Engineer: The target is a nucleotidyltransferase family protein from Salinisphaera.

Target sequence: MNAADDITALAATVSQALAAAGIEAVLSGGAAVQIYSDAAYVSKDLDFVTAAGHRELRSVLATLGFKPGRSRRLFESADSAYLVEFPAWPLAVGDELVRSWACLRTQYGDLQILTPTQSVKDRLAAFYHWKDRQALLQAVCITRQQDNVDLAEIERWSKAEQSATGFETFKKHLEQ

Starting minibinder: MLSEEEREELIENLKIFARQMAELDAEEFLRLLAPIMELAGKGEWEKAFREFLRLVHRARHQR

This is the structural model for those sequences.
């Protein structure tokens, strides 16, 4: 597989391999941003959030030519420009658990991934809590690119995060 | 107030998080969990839940 040239192909391949092994895993972070921004932003990492442990993950990723890297939650291959990482469980955006997500049907197969709305929230959480302004711009970009971002839900969630001011900043950027 | 189901969910997620973090660094794992365990021990379950999720989110931004 030529995973080095296409993040979506690798993400779908990994997602399908994990699913085939009975491992529930959800693509989040910068790779989800890349997919939903039509590569306006790029990532070197695939971040899959899963409850699975290292032994299970190693077994699956070995079938794809990936080996553990500098940590037991990071996998690499000489044939791939991308790292595959497994951030800590559980899947959450800010202070709220994510209990359902999207299945994106790609030309390379099915990919379990945050919804566009969830990906926007994930980026806004980084902006609200770590002052990551690049994450704010990524959230704006996804919202402009995708027809199905739920601004009312993002507002509700932003207030719950005690970040109503941050949400107003996000809205102002959307109007620019 | 967290419901009984929400408390059970928190405990299960904490166990999973702890197992994953112990795979990385057992000493850092113990240091990171101590405040959450203190809050839960005092019966402050909502606060423990919020602090746990913030720890999870921070762990995603730090490697």

Analyst: Every structure here, and every verdict on binding, is computed rather than measured.

Engineer: What happens with the binder's Ile16 to Lys, Glu23 to Lys and Arg54 to Glu?

Analyst: The variant is a far poorer predicted binder, with no reliable placement on the target. Originally, Ile16 rests against the target's Ala51 and Trp89, while Glu23 and Arg54 form salt bridges with its Arg73 and Asp95. Charging a nonpolar contact and reversing both paired charges could each hurt.

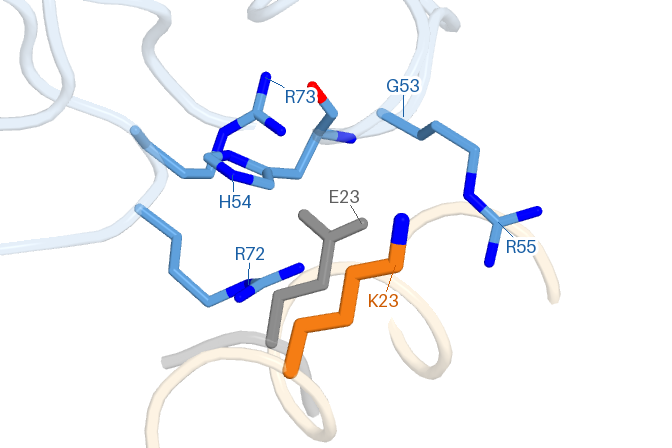
Glu23 to Lys, laid onto the earlier pose near the target's His54 and Arg73, with the old side chain gray, the new one orange and target residues blue. These views use one predicted model apiece and draw its polar contacts as dashes; the description keeps to bonds found in a majority of the models.

Engineer: And Glu9 to Gln, Asn13 to Val and Met21 to Val, all in the first helix?

Analyst: Again a far poorer predicted binder, whose position is uncertain. Glutamine lacks the charge that pairs Glu9 with the target's Arg99, and valine's side chain cannot make Asn13's hydrogen bond to the target's Trp89. Met21 only grazes the target. Any of these may contribute.

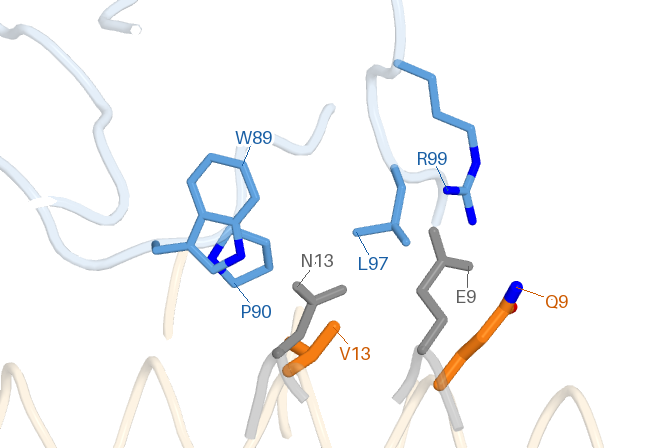
Asn13 to Val and Glu9 to Gln, with the target's Trp89, Pro90, Leu97 and Arg99.

Engineer: What about Arg60 to Asn, in the third helix?

Analyst: That gives a far better predicted binder, and it becomes the running best. Both side chains lie against the target's Pro87, but the hydrogen bond moves from the backbone of its Pro90 to that of Ala88. A short, neutral amide may fit this loop more comfortably, even though the binder's Glu23 loses its salt bridge.

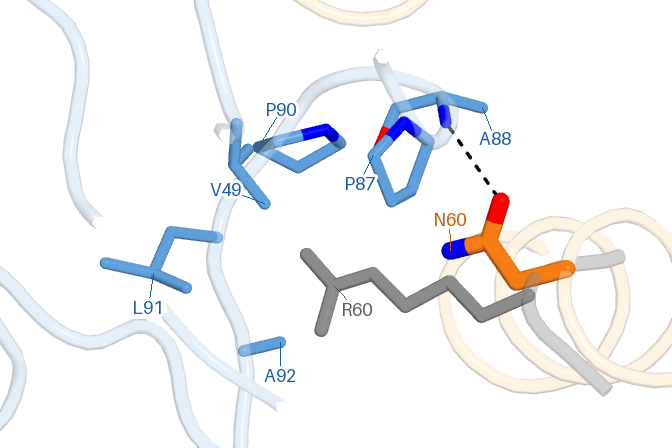
Arg60 to Asn, with the target's Pro87, Ala88 and Pro90.

Engineer: Keeping Asn60, how do Glu6 to Ser, Leu24 to Tyr and Arg58 to Lys fare?

Analyst: They make a far poorer predicted binder. Position 6 stays clear of the target, and 58 still touches its Trp130. Tyrosine leans on the target's Arg72 and Arg73, which leucine only brushes, but the binder's Leu53 and His57 lose contact with the target's Ala92. The bulkier ring might shift the binder, though it isn't tested alone.

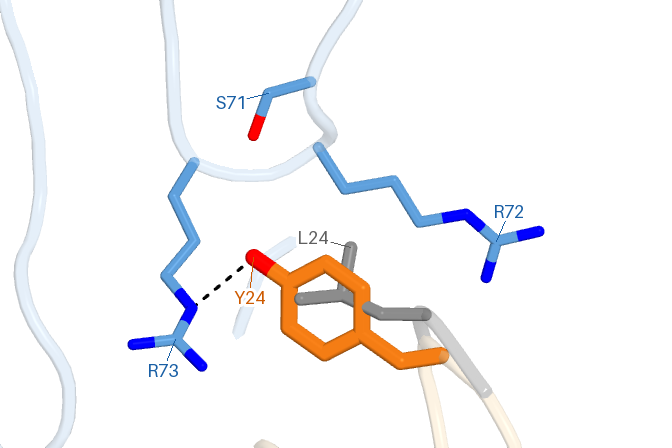
Leu24 to Tyr, with the target's Ser71, Arg72 and Arg73.

Engineer: How about Glu9 to Asp with Phe49 to Asn?

Analyst: The pair yields a far poorer predicted binder. Aspartate keeps the salt bridge to the target's Arg99, but asparagine, in the third helix, gives up phenylalanine's packing against the target's Leu97. That lost hydrophobic contact is a plausible cause, though the shorter acid may matter too.

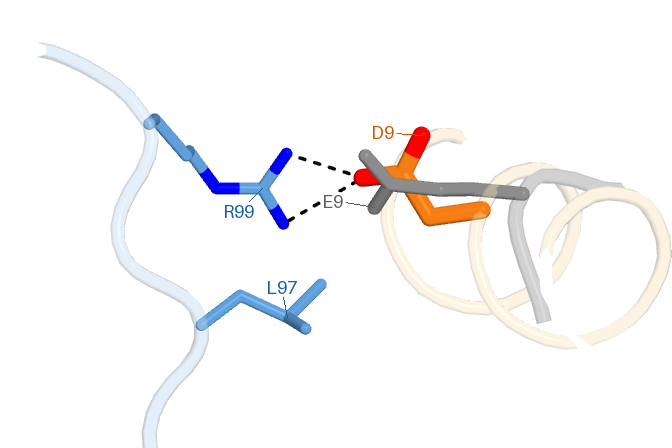
Glu9 to Asp, with the target's Leu97 and Arg99.

Engineer: What does Asn60 to Asp do?

Analyst: It leaves a far poorer predicted binder. The contacts with the target's Pro87 and Ala88 persist, while the binder's Arg54 loses its salt bridge to the target's Asp95. Since the shape hardly changes, the negative charge is the likely problem, perhaps because it is costly to strip of water here.

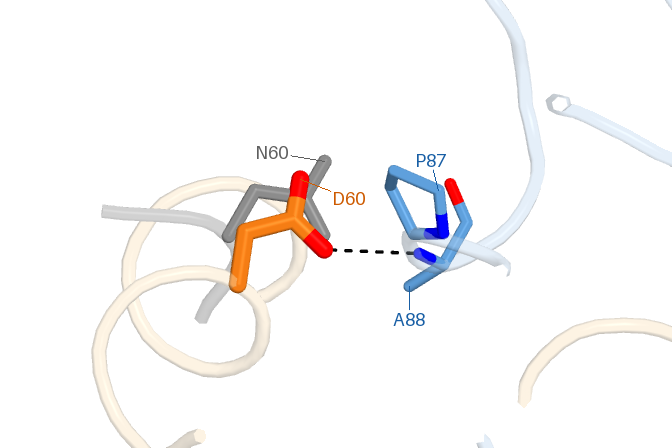
Asn60 to Asp, with the target's Pro87 and Ala88.

Engineer: And Ile16 to Val together with His57 to Asn?

Analyst: This variant is a poorer predicted binder. Valine retains isoleucine's contacts with the target's Ala51 and Trp89. In the third helix, asparagine keeps the hydrogen bond to the target's Gly94 backbone but loses histidine's packing on Ala92 and Gly94, suggesting that the ring supplies useful surface.

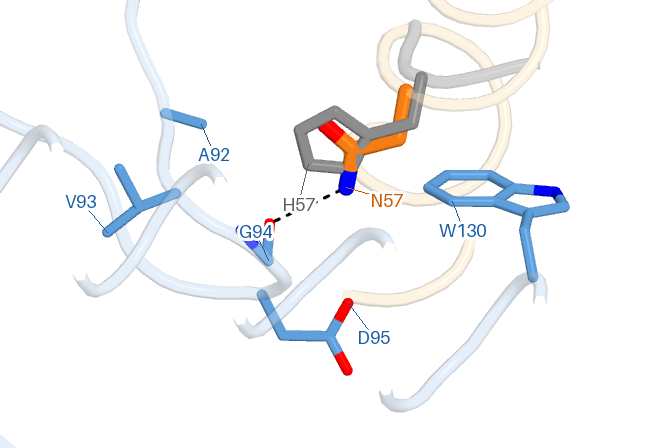
His57 to Asn, with the target's Ala92, Gly94 and Trp130.

Engineer: What comes of Leu24 to Tyr, Leu53 to Ile and Asn60 to Lys?

Analyst: A poorer predicted binder. Tyrosine again meets the target's Arg72 and Arg73, and lysine trades the bond to its Ala88 for a salt bridge with its Asp122. Leu53 spans the target's Ala92, Asp95, Glu96 and Leu97, whereas isoleucine reaches only Ala92. Branching nearer the backbone may suit that loop less well.

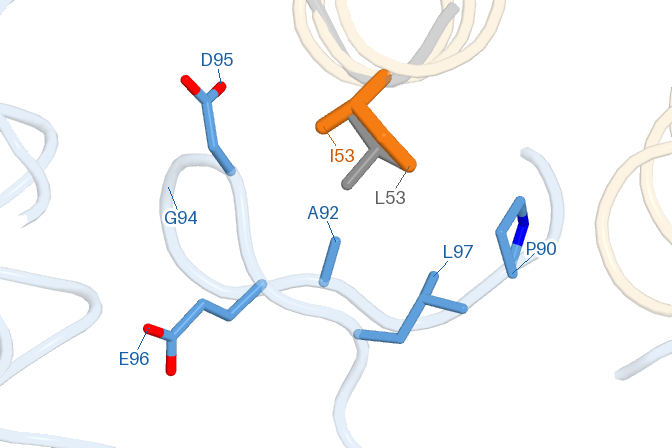
Leu53 to Ile, with the target's Ala92, Asp95, Glu96 and Leu97.

Engineer: How do Asn13 to His, Phe49 to Leu and Asn60 to Arg compare?

Analyst: Together they are a far poorer predicted binder. Histidine keeps asparagine's contacts and adds the target's Leu97, which position 49 no longer reaches. Arginine bonds to the target's backbone at Ala88, Pro90 and Ala92, yet this undoes the earlier gainful replacement. The Ala88 bond alone therefore seems not to explain asparagine's advantage.

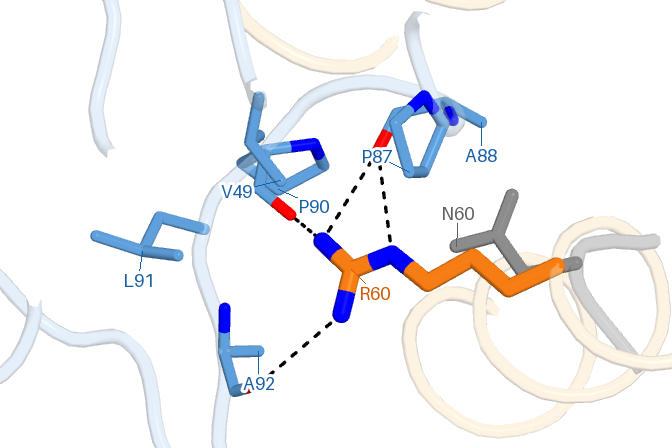
Asn60 to Arg, with the target's Pro87, Ala88, Pro90 and Ala92.

Engineer: What about Leu24 to Tyr with Leu53 to Ala?

Analyst: The result is a far poorer predicted binder. Tyrosine finds the same arginines on the target, while alanine still touches its Asp95 and Glu96 but misses Ala92 and Leu97. Lost hydrophobic coverage could explain this, although tyrosine may share the blame.

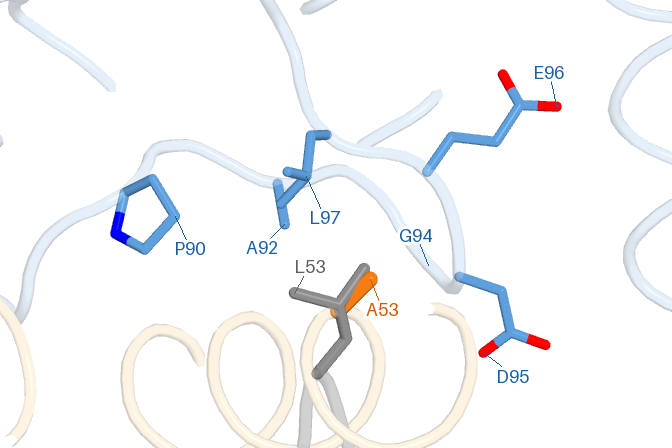
Leu53 to Ala, with the target's Ala92, Asp95, Glu96 and Leu97.

Engineer: In the first helix, what of Phe17 to Leu and Glu23 to Thr?

Analyst: They produce a far poorer predicted binder. Leucine only skims the target's Ala88, where phenylalanine sits firmly. Threonine touches the target's Arg72 but drops glutamate's hydrogen bond to the target's His54 backbone. Both may be too short for their original roles.

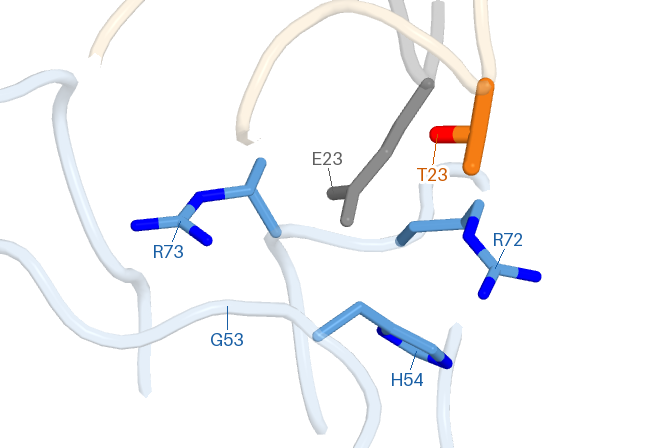
Glu23 to Thr, with the target's His54, Arg72 and Arg73.

Engineer: In the third helix, what of Arg50 to Lys and His61 to Arg?

Analyst: This pair is a better predicted binder and becomes the running best. Position 50 still lies against the target's Asp95, and 61 against its Trp130. Arginine's flat, charged end can favor an aromatic ring, but the unchanged partners neither explain the gain nor show which replacement matters.

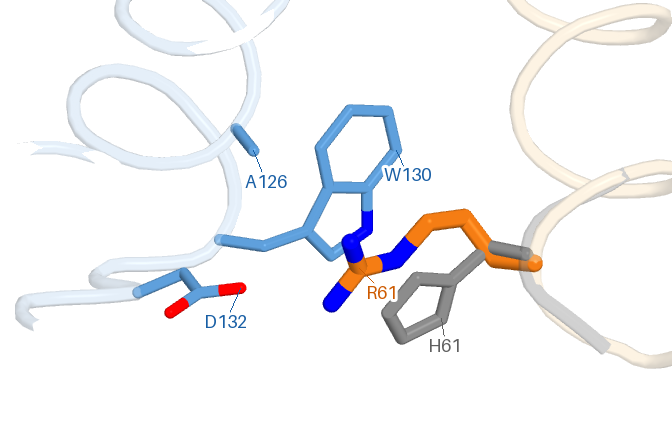
His61 to Arg, with the target's Ala126, Trp130 and Asp132.

Engineer: With Lys50 and Arg61 carried forward, what does Ile16 to Val do alone?

Analyst: It is about as good a predicted binder, so the running best keeps isoleucine. Valine covers the target's Ala51 and Trp89 too, suggesting the extra carbon is dispensable. That also points toward His57 to Asn as the cause of their earlier joint loss.

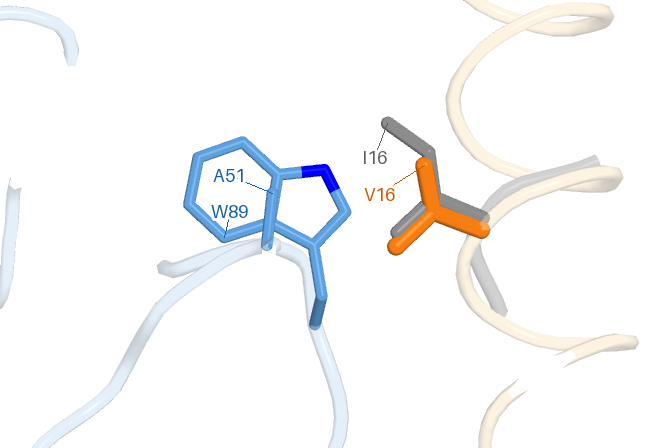
Ile16 to Val, with the target's Ala51 and Trp89.

Engineer: And Gln20 to Tyr with Arg61 to Val?

Analyst: Those make a far poorer predicted binder. In the first helix, Gln20 hydrogen-bonds to the target's backbone at Thr50, Ala52 and Trp89, while tyrosine merely rests on its Ala88. Valine keeps the target's Trp130 and adds Ala126. The lost bonds are the likelier cause, since an amide can both donate and accept where a ring mostly offers bulk.

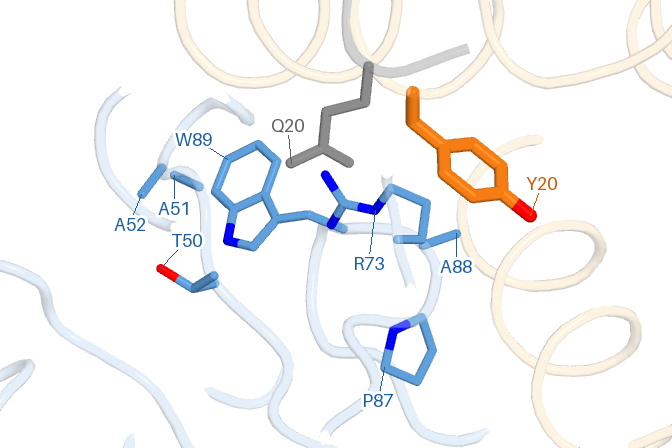
Gln20 to Tyr, with the target's Thr50, Ala52, Ala88 and Trp89.

Engineer: How does Asn13 to Ser fare?

Analyst: Serine gives a poorer predicted binder. It still touches the target's Pro90 but loses both the hydrogen bond and the packing with its Trp89. Being polar apparently isn't enough without the reach.

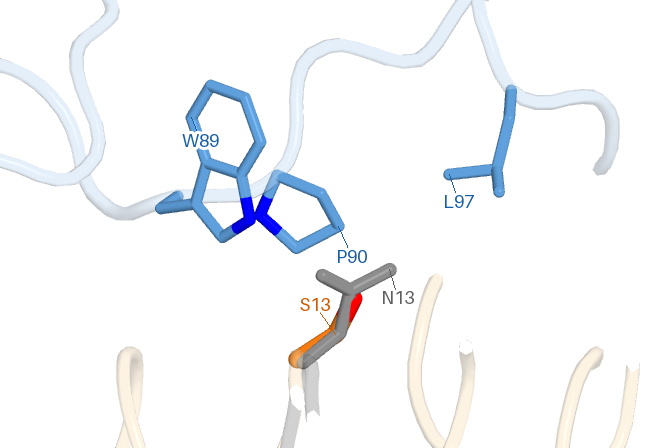
Asn13 to Ser, with the target's Trp89, Pro90 and Leu97.

Engineer: What about Phe49 to Tyr and Phe52 to Tyr?

Analyst: The variant is a far poorer predicted binder. The rings still meet the target's Leu97 and Pro90, respectively, and the binder's Lys50 gains a salt bridge, but its Asn13 and Leu53 lose some packing. One or both hydroxyls may crowd this nonpolar patch.

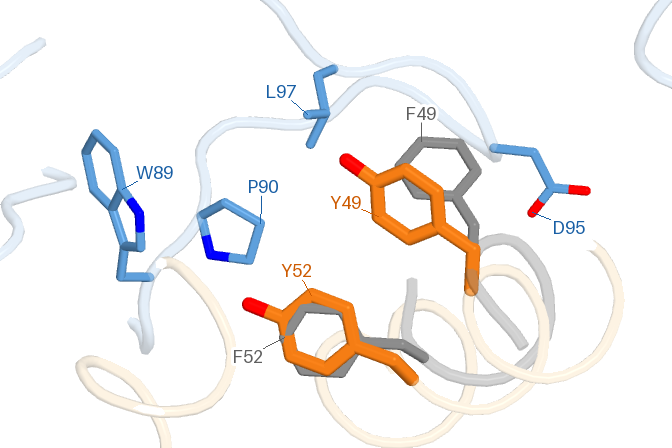
Phe52 to Tyr and Phe49 to Tyr, with the target's Pro90 and Leu97.

Engineer: And Ile16 to Ser with Lys50 to Gln?

Analyst: A far poorer predicted binder results. Serine leaves the target's Trp89 and scarcely reaches its Ala51, while glutamine loses touch with its Asp95. The binder's Gln20 also loses its bonds to the target's Thr50 and Ala52, so a hydrophobic residue at 16 may help seat that neighbor.

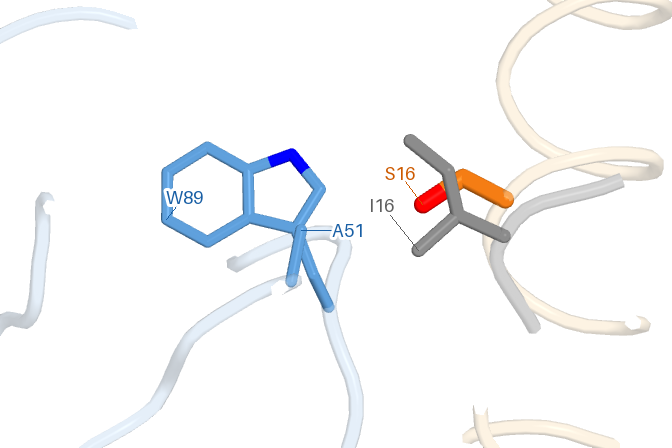
Ile16 to Ser, with the target's Ala51 and Trp89.

Engineer: What comes of Ile16 to Val, Phe29 to Tyr and Arg58 to Lys?

Analyst: They give a better predicted binder, the new running best. Valine keeps the target's Ala51 and Trp89, while position 58 and the second helix's position 29 have no lasting target contact before or after. The binder's Glu23 gains contacts with the target's Gly53, His54 and Arg72, though other contacts slip. Valine alone made little difference, so an indirect effect is possible, but the cause is unclear.

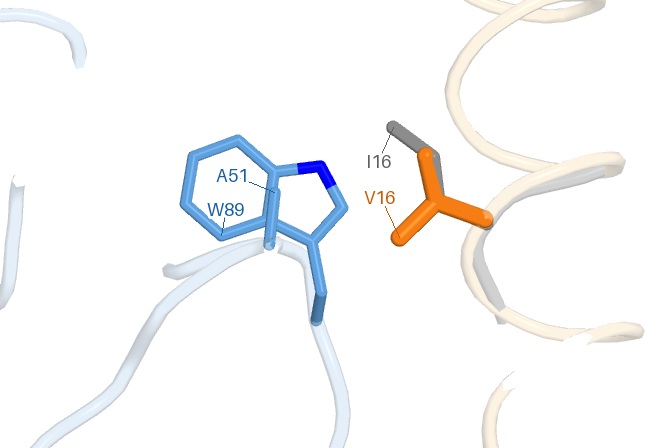
Ile16 to Val, with the target's Ala51 and Trp89.

Engineer: Which design is best overall?

Analyst: That last variant, a far better predicted binder than the start, with a confidently modelled interface. It carries Val16, Tyr29, Lys50, Lys58, Asn60 and Arg61.

Final sequence: MLSEEEREELIENLKVFARQMAELDAEEYLRLLAPIMELAGKGEWEKAFKEFLRLVHKANRQR

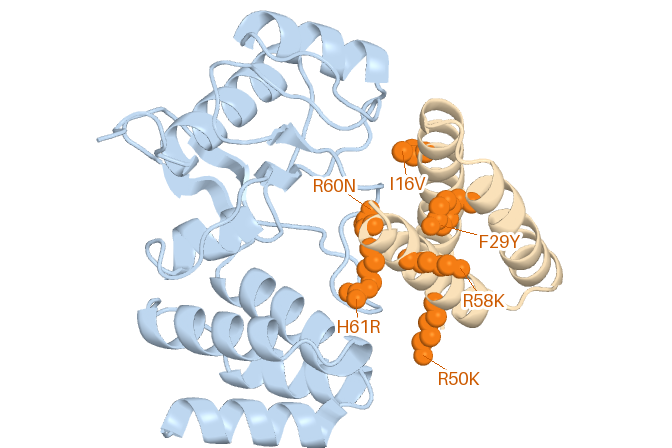
The final complex, with the target pale blue, the binder pale orange and side chains that differ from the start as orange spheres.

Engineer: So what does this target want from a binder?

Analyst: The predictions favor the first and third helices covering the target's loop from Pro87 to Leu97. The clearest single-replacement evidence supports small, neutral asparagine at binder position 60, asparagine at 13 reaching the target's Trp89, and either isoleucine or valine at 16.

Combined replacements suggest keeping the binder's Phe17, Phe49, Phe52, Leu53 and His57 for packing, and Gln20 for backbone hydrogen bonds. Its Glu9, Glu23 and Arg54 complement the target's Arg99, Arg73 and Asp95, and its Arg61 lies against the target's Trp130.

The predictions disfavor aspartate or arginine at binder position 60 and serine at 13. Less certainly, they argue against reversing paired charges, putting tyrosine at 20 or 24, and adding polarity at 16, 49 or 52.